# Editing a helical minibinder against an Auritidibacter flavodoxin domain

An arginine stands on a helix at one edge of this site, offering both a positive charge and a long stem for a binder to lean against. Beside it lie strands of mostly small or hydrophobic residues, with glutamates and asparagines beyond. The target is a flavodoxin domain-containing protein from Auritidibacter, possibly just one domain of it.

Target: MATIVTCDSRHHSTREIADYIVEVLRTTNGSAAVFAELDEVGNNIDNIDALVVLAPIYQGKFSEVASRVILANQAELARKSLFVAAVGIAEQLPQDVSDVLTSYRPRELGYFRGKIDPSVLSGAEKRHVDESEYGDFRDWDAIKRWAQTIGNRGAN

Starting binder: DMRDIMFLLRKLEKVRQRIRRLRRSGGSEDDRREIRMLERELRSLEPLLMMVMRRIMRRQNEESSEDE

A model of the two together, with the target as the first chain:
């Protein structure tokens, strides 16, 4: 079972989640899971059984670059297992984002809260976020359970 | 990146060793089926190793250009 985990890695906190998912997949069922940059996916899609795409929600939309990678590889992904997870600051995945991601036909769709940190906020975003709201809201147990779920489905 | 290379190299070696053991132990239909599955896994793993190696080489070239 060969799996690529990729992400829009412009945010370090999202890359940390992707790296953890790789680690969990490797230990859950011995999957040959590796990280790939988004621009490495197309040249390697034929060599894998599953693709895991993780990306942030920017201004109410799932990462455009991650969406383009999914759409560009739709023909190949029809014969592969696609898993998608969004990372955001809201407590729940917004419905309009959920509808778009569901249209990609992933086998599992995940949502995780990320990190709210002054180093990743724009000046405009800082004006709308109280400093008491900063923090690392990543639920590593939820991320682990999701990774185990998708790893077990690939081994099915 | 080096952790990914080490992971893939260890995985490749384990798969190759399993194939060798199955070939030595006999020719049951279950053993032949497992060998075919392991050979498919090798064909997936080798390109992934090359992907990671190409990424490292690309990054090393970028670092050299910046140093100049």

Nothing here is measured in a lab: every structure is predicted, and every outcome is a computed judgement of the interface.

In the starting model, the binder's first helix sets D4 and F7 against that arginine, target R26, while binder L8 meets target V34. The second helix lays L48 and M51 across the target's surface and extends R55, R58 and R59 toward target E40 and E37. Each mutant is built on the running best, initially this design, and compared with it.

## 1. R3→Y/F7→G

The sequence containing R3→Y/F7→G is predicted to bind the target far more loosely. Both positions are on the first helix. Binder R3 only grazes target E23 and R26, and tyrosine likewise just brushes R26. The F7 ring rests against target R26 and A32, a contact glycine cannot replace. On the second helix, R55 also stops nestling against target E40. The missing ring is the likelier cause, though the edits are not separated. Neither is kept.

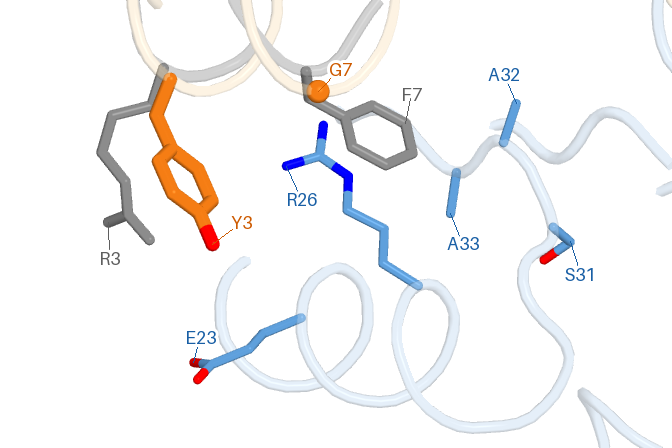
F7→G and R3→Y near target E23, R26 and A32, with old side chains gray, new ones orange and target residues blue. Throughout, dashed lines are the polar contacts of just the one model drawn; only those that persist from model to model count as bonds in the text.

## 2. F7→K/M51→L

Under F7→K/M51→L, the modelled interface becomes much weaker. The mutant cannot be placed reliably, so its contacts are unknown. Lysine would bring a positive charge beside target R26, and branched leucine may not follow methionine's path along target A36, E40 and N44. Either could hurt, and both are dropped.

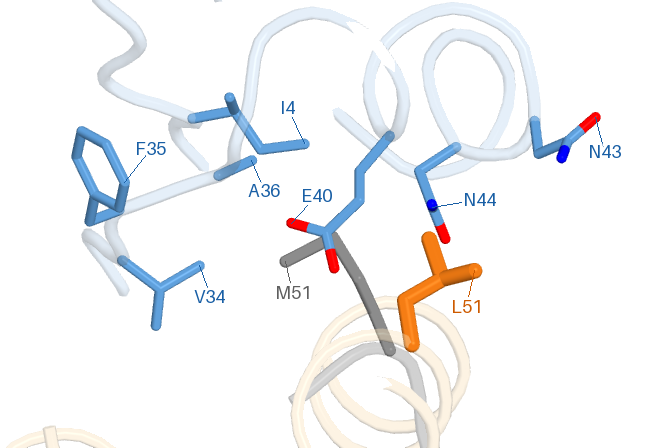
M51→L overlaid on the earlier design's pose, near target I4, A36, E40 and N44.

## 3. R36→A/P47→G

With R36→A/P47→G, the binder may well bind the target more avidly, according to the prediction. Binder position 36 makes no lasting contact as either residue. Binder P47 sits against target N47, whereas glycine only skims target N44 and N47, and binder M51 now reaches target I4 as well. Removing a proline from the second helix may let it settle and seat the methionine more deeply, but neither edit is tested alone. Both are carried into the new running best.

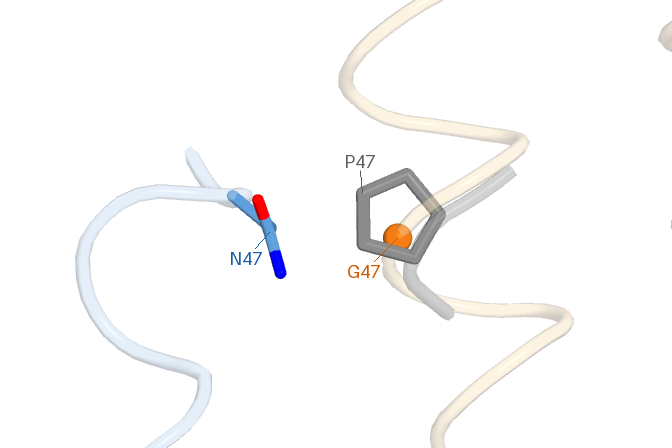
P47→G beside target N47.

## 4. L45→T/M51→T

Against the target, L45→T/M51→T makes for a much worse predicted binder. Binder T45 meets target A32 more fully than leucine does. T51 hydrogen-bonds to target N44 and stays close to it, but gives up methionine's contacts with target I4, A36 and E40. Binder L48 and R54 pick up contacts, while S44 loses its hydrogen bond to the backbone of target N47. The gains apparently cannot make up for a long hydrophobic side chain, and two threonines may also strain the helix. The running best stands.

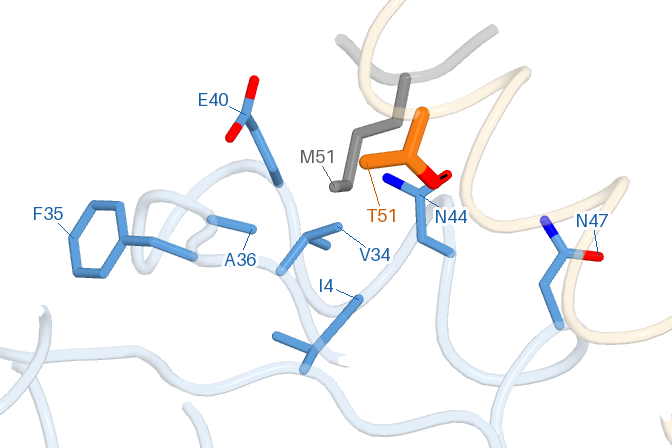
M51→T among target I4, A36, E40 and N44.

## 5. D4→E/S44→R

For D4→E/S44→R, the computed result is a large regression from the running best. No trustworthy bound arrangement emerges. Before the edits, binder D4 forms a salt bridge with target R26, and S44 hydrogen-bonds to the backbone of target N47. Glutamate keeps the charge but lengthens the reach, and arginine may be too bulky for serine's place. The cause stays unresolved, and neither edit is retained.

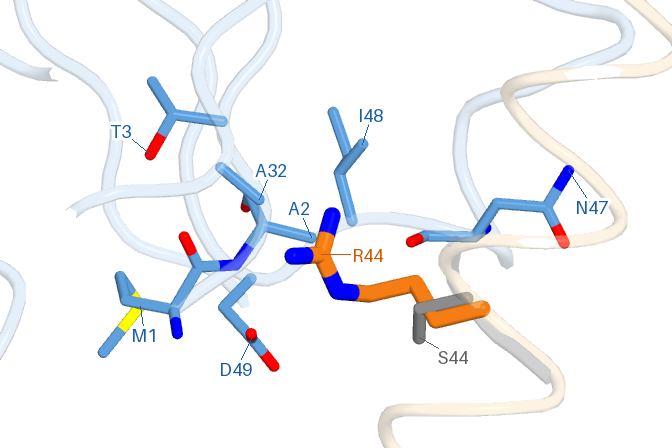
S44→R superposed on the earlier design's pose, near target A2, N47 and D49.

## 6. F7→W/R55→K

According to the prediction, F7→W/R55→K makes the binder far worse at holding the target. Tryptophan preserves the contacts with target R26 and A32 and adds S31. The visible loss is on the second helix, where binder R55 hydrogen-bonds to the backbone of target F35 while lying against target E40 and forming a salt bridge with it. Lysine hardly reaches either, and binder M51 also slips off E40. Arginine's broad guanidinium group seems better able to serve both partners, though tryptophan may share the blame. Both edits are discarded.

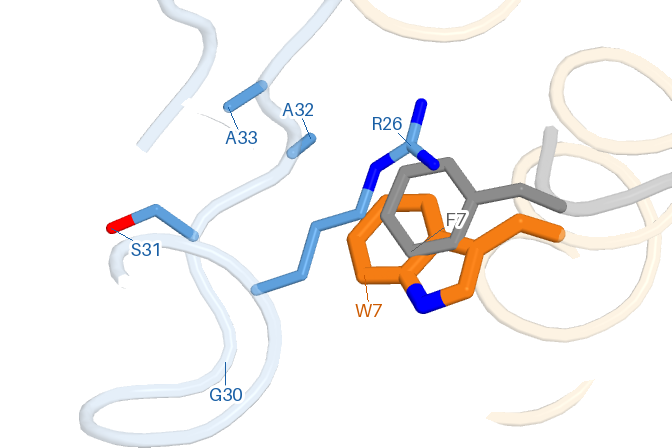
F7→W near target R26, S31 and A32.

## 7. F7→D/R59→L

The sequence containing F7→D/R59→L is expected to bind much more loosely. Aspartate might seem a natural partner for target R26, but it forms no salt bridge and only grazes the surface the ring covers. Leucine at binder position 59 gives up the salt bridge with target E37. New contacts from binder D4, K11 and L48 do not compensate. Position 7 appears to need bulk more than complementary charge, although the lost bridge clouds that reading. The running best is unchanged.

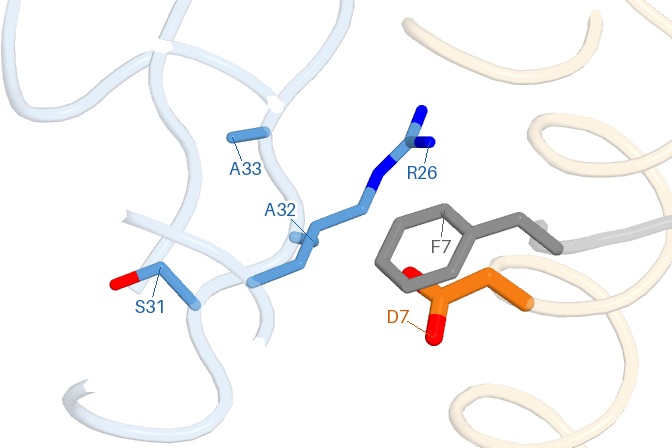
F7→D facing target R26, S31 and A32.

## 8. L45→R/R55→A

Under L45→R/R55→A, the predicted interface becomes far weaker. Binder R45 lies against target A32, which leucine only skims. Alanine at 55 loses all of arginine's hold on target F35 and E40, while binder R58 finds a salt bridge with target D39. That nearby charge pair seems a poor substitute for R55, though the arginine at 45 may carry its own cost. Neither edit goes forward.

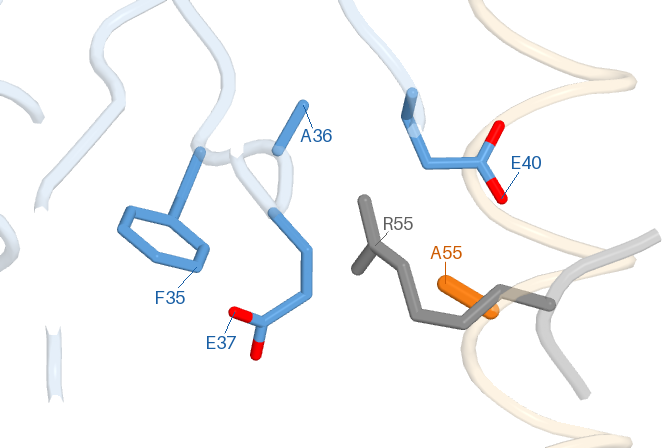
R55→A opposite target F35 and E40.

## 9. F7→Y/E41→F

With F7→Y/E41→F, the modelled binder may well grip the target more avidly. Tyrosine retains the ring's contacts with target R26 and A32, extends to V34, and hydrogen-bonds to the backbone of A33. On the second helix, binder E41 scarcely reaches target M1, whereas phenylalanine spreads over M1, A2, G30, S31 and A32. Binder K11 shifts its hydrogen bond from the backbone of target G30 to that of S31.

Small target residues leave room for a flat ring, and a strand's backbone can offer a partner for a hydroxyl. Both edits therefore make chemical sense, though their shares of the gain are unknown. Together they join the running best.

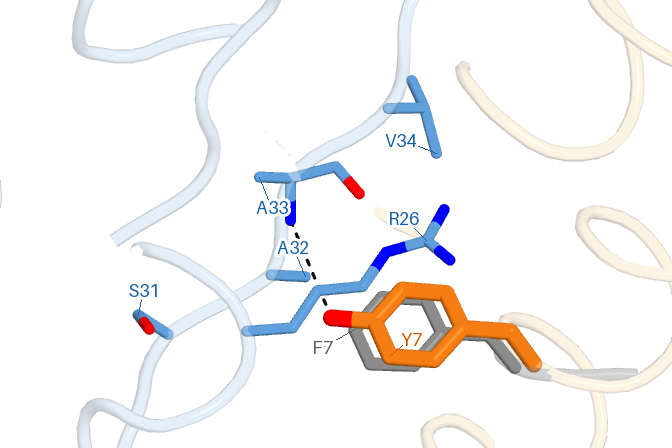
F7→Y alongside target R26, A32, A33 and V34.

## 10. L45→F/R55→K

In the model, L45→F/R55→K makes for a much worse binder against the target. Binder F45 settles on target S31 and A32, while the neighbouring F41 loses A2, S31 and A32, suggesting that the rings compete for one surface. K55 keeps the salt bridge and side-chain contact with target E40 but lacks the hydrogen bond to the F35 backbone. Crowding and the missing bond could both contribute. The edits are set aside.

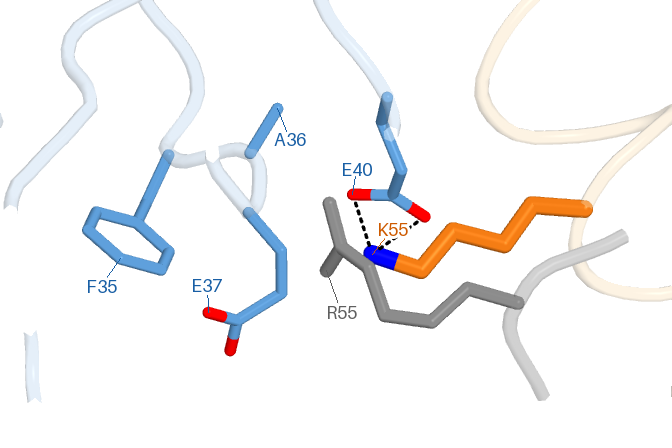
R55→K near target F35 and E40.

## 11. Y7→S/R55→Q

Y7→S/R55→Q is computed as a steep regression from the running best. Serine has a hydroxyl but lacks tyrosine's reach: it just brushes target R26 and leaves A32, A33 and V34. Glutamine touches and hydrogen-bonds to target E40, without the salt bridge or the bond to F35. Binder K11 gains contacts around the vacated surface, but L8, F41 and S44 each lose ground. Both helices seem to be loosened, and neither edit is kept.

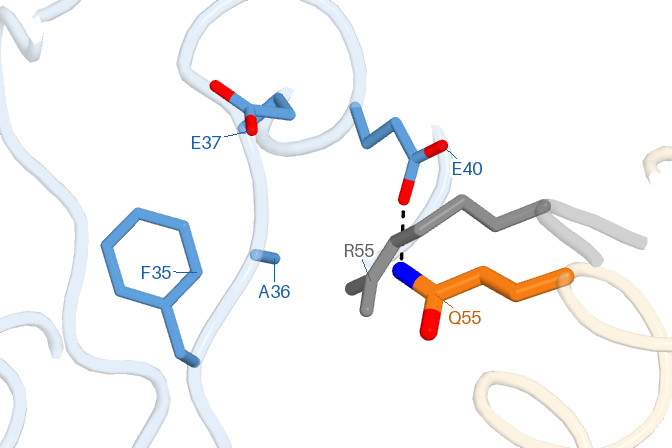
R55→Q beside target F35 and E40.

## 12. L22→T/S44→N

By the prediction, L22→T/S44→N leaves the binder about as good at holding the target. Binder position 22 stays clear of the interface. At binder position 44, asparagine trades serine's backbone hydrogen bond for close contact with target A2 and N47, apparently an even exchange. Binder R59 also loses its salt bridge with target E37, which suggests that this bridge is dispensable. The running best remains in place.

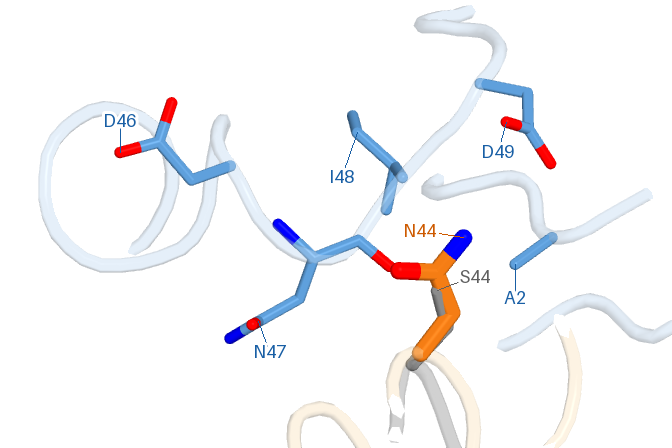
S44→N near target A2 and N47.

## 13. S44→N/E68→N

The sequence containing S44→N/E68→N is predicted to bind with essentially unchanged tightness. Binder position 68, at the chain's end, does not engage the target before or after. Asparagine at 44 again replaces the hydrogen bond with contacts to target A2 and N47. Seeing this alongside a different remote edit supports the idea that either modest polar residue fits. These edits are not adopted.

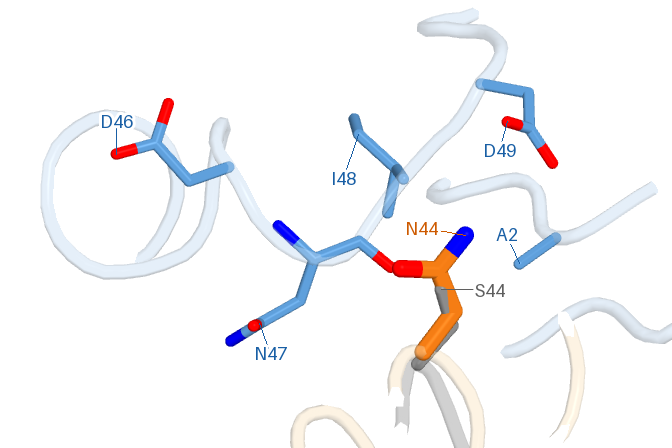
S44→N with target A2, N47 and I48 nearby.

## 14. Y7→M/S44→H

Under Y7→M/S44→H, the interface is expected to become much weaker. The model finds no dependable placement, so there are no new contacts to read. Methionine lacks tyrosine's flat ring and its hydroxyl for target A33, and histidine may be awkwardly large beside target N47. Both explanations are conjecture, and the running best holds.

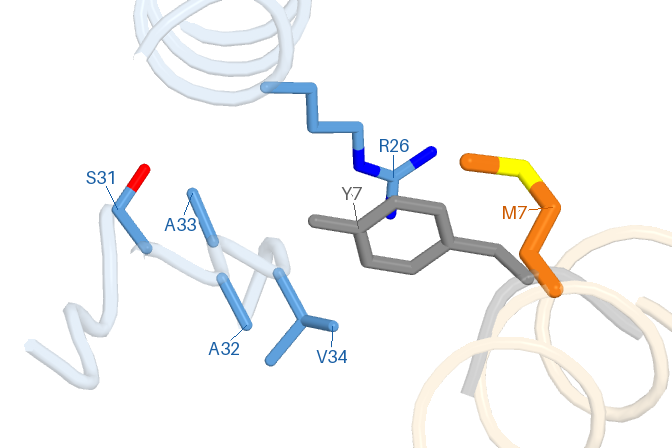
Y7→M laid onto the earlier design's pose, near target R26, A32, A33 and V34.

## 15. Y7→F/F41→G

With Y7→F/F41→G, the binder may well bind less avidly, as modelled. Phenylalanine still rests against target R26 and A32 but loses V34 and the hydrogen bond to A33. Glycine abandons the patch that F41 covers, and binder K11 returns to the backbone of target G30. This undoes the contacts gained in mutant 9, again without separating the positions. The drop is clear but milder than for other replacements at 7, perhaps because a well-fitting ring remains. Y7 and F41 stay.

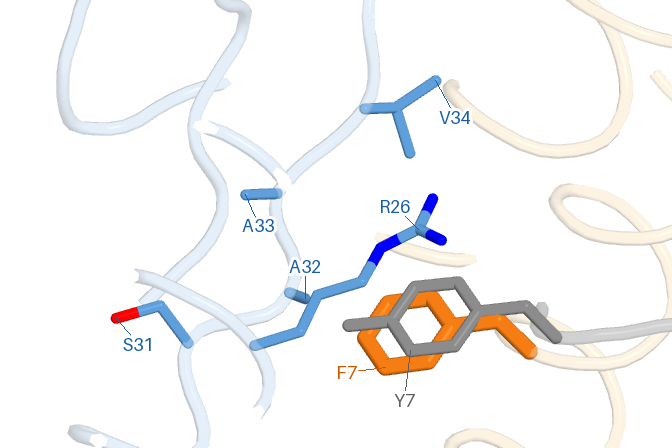
Y7→F against target R26, A32, A33 and V34.

## 16. I35→V/R40→K

Against the target, I35→V/R40→K makes for a virtually unchanged predicted binder. Both edits are conservative and lie on the second helix. Binder position 35 has no persistent contact either way, and lysine loses only the glancing touch of binder R40 on target D49, which apparently contributes little. Neither is carried forward.

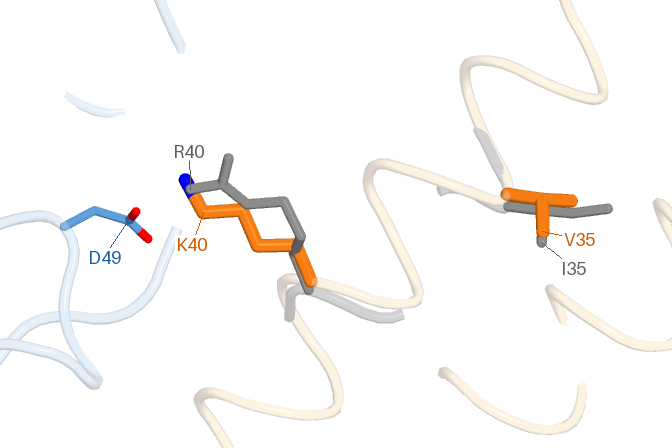
R40→K and I35→V, with target D49.

## 17. E13→R/L45→V

For E13→R/L45→V, the computed result is no real change from the running best. The charge reversal at binder position 13 lies away from the target. Valine at 45 skims target A32 just as leucine does, so a smaller aliphatic residue seems acceptable here. The running best is retained.

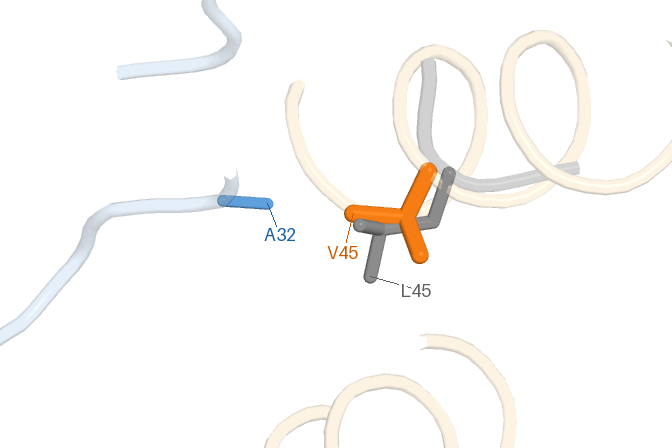
L45→V near target A32.

## What the target wants

The best design overall is mutant 9, which carries F7→Y/R36→A/E41→F/P47→G relative to the start. Its interface is confidently modelled and predicted to be better than the starting one.

Final binder: DMRDIMYLLRKLEKVRQRIRRLRRSGGSEDDRREIAMLERFLRSLEGLLMMVMRRIMRRQNEESSEDE

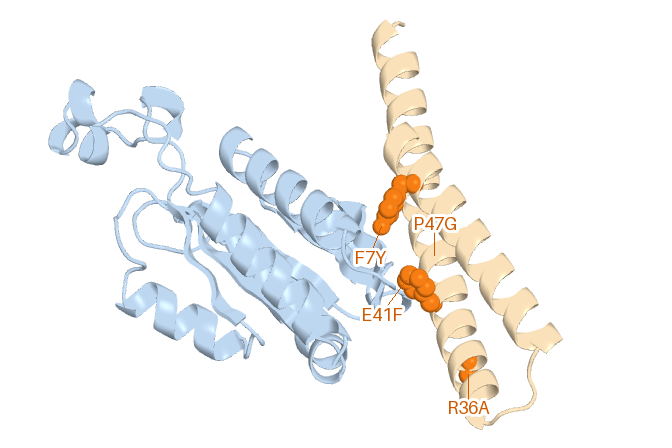
The whole final complex, with the target pale blue, the binder pale orange and side chains that differ from the start as orange spheres.

Because edits come in pairs, preferences at single positions are inferences. The predictions favor aromatic rings over the target's small strand residues. At binder position 7, tyrosine lies against target R26 and bonds to the A33 backbone, while phenylalanine at 41 covers the patch around target A2 and A32. They also favor a long, flexible methionine at 51 reaching target I4, and an arginine at 55 engaging both target E40 and the F35 backbone. Every mutant that replaces either one fares far worse, even with leucine at 51 or lysine at 55.

Around this core, the favored design keeps binder D4 paired with target R26, K11 bonded to the target backbone, and hydrophobic L8 and L48 against target V34, though none is tested in isolation. Serine or asparagine suits position 44, leucine or valine suits 45, and glycine at 47 accompanies a gain over proline. The salt bridge from binder R59 looks optional.

The predictions argue against small, charged or non-aromatic residues at 7, bulky ones at 44, and a ring at 45 that competes with F41.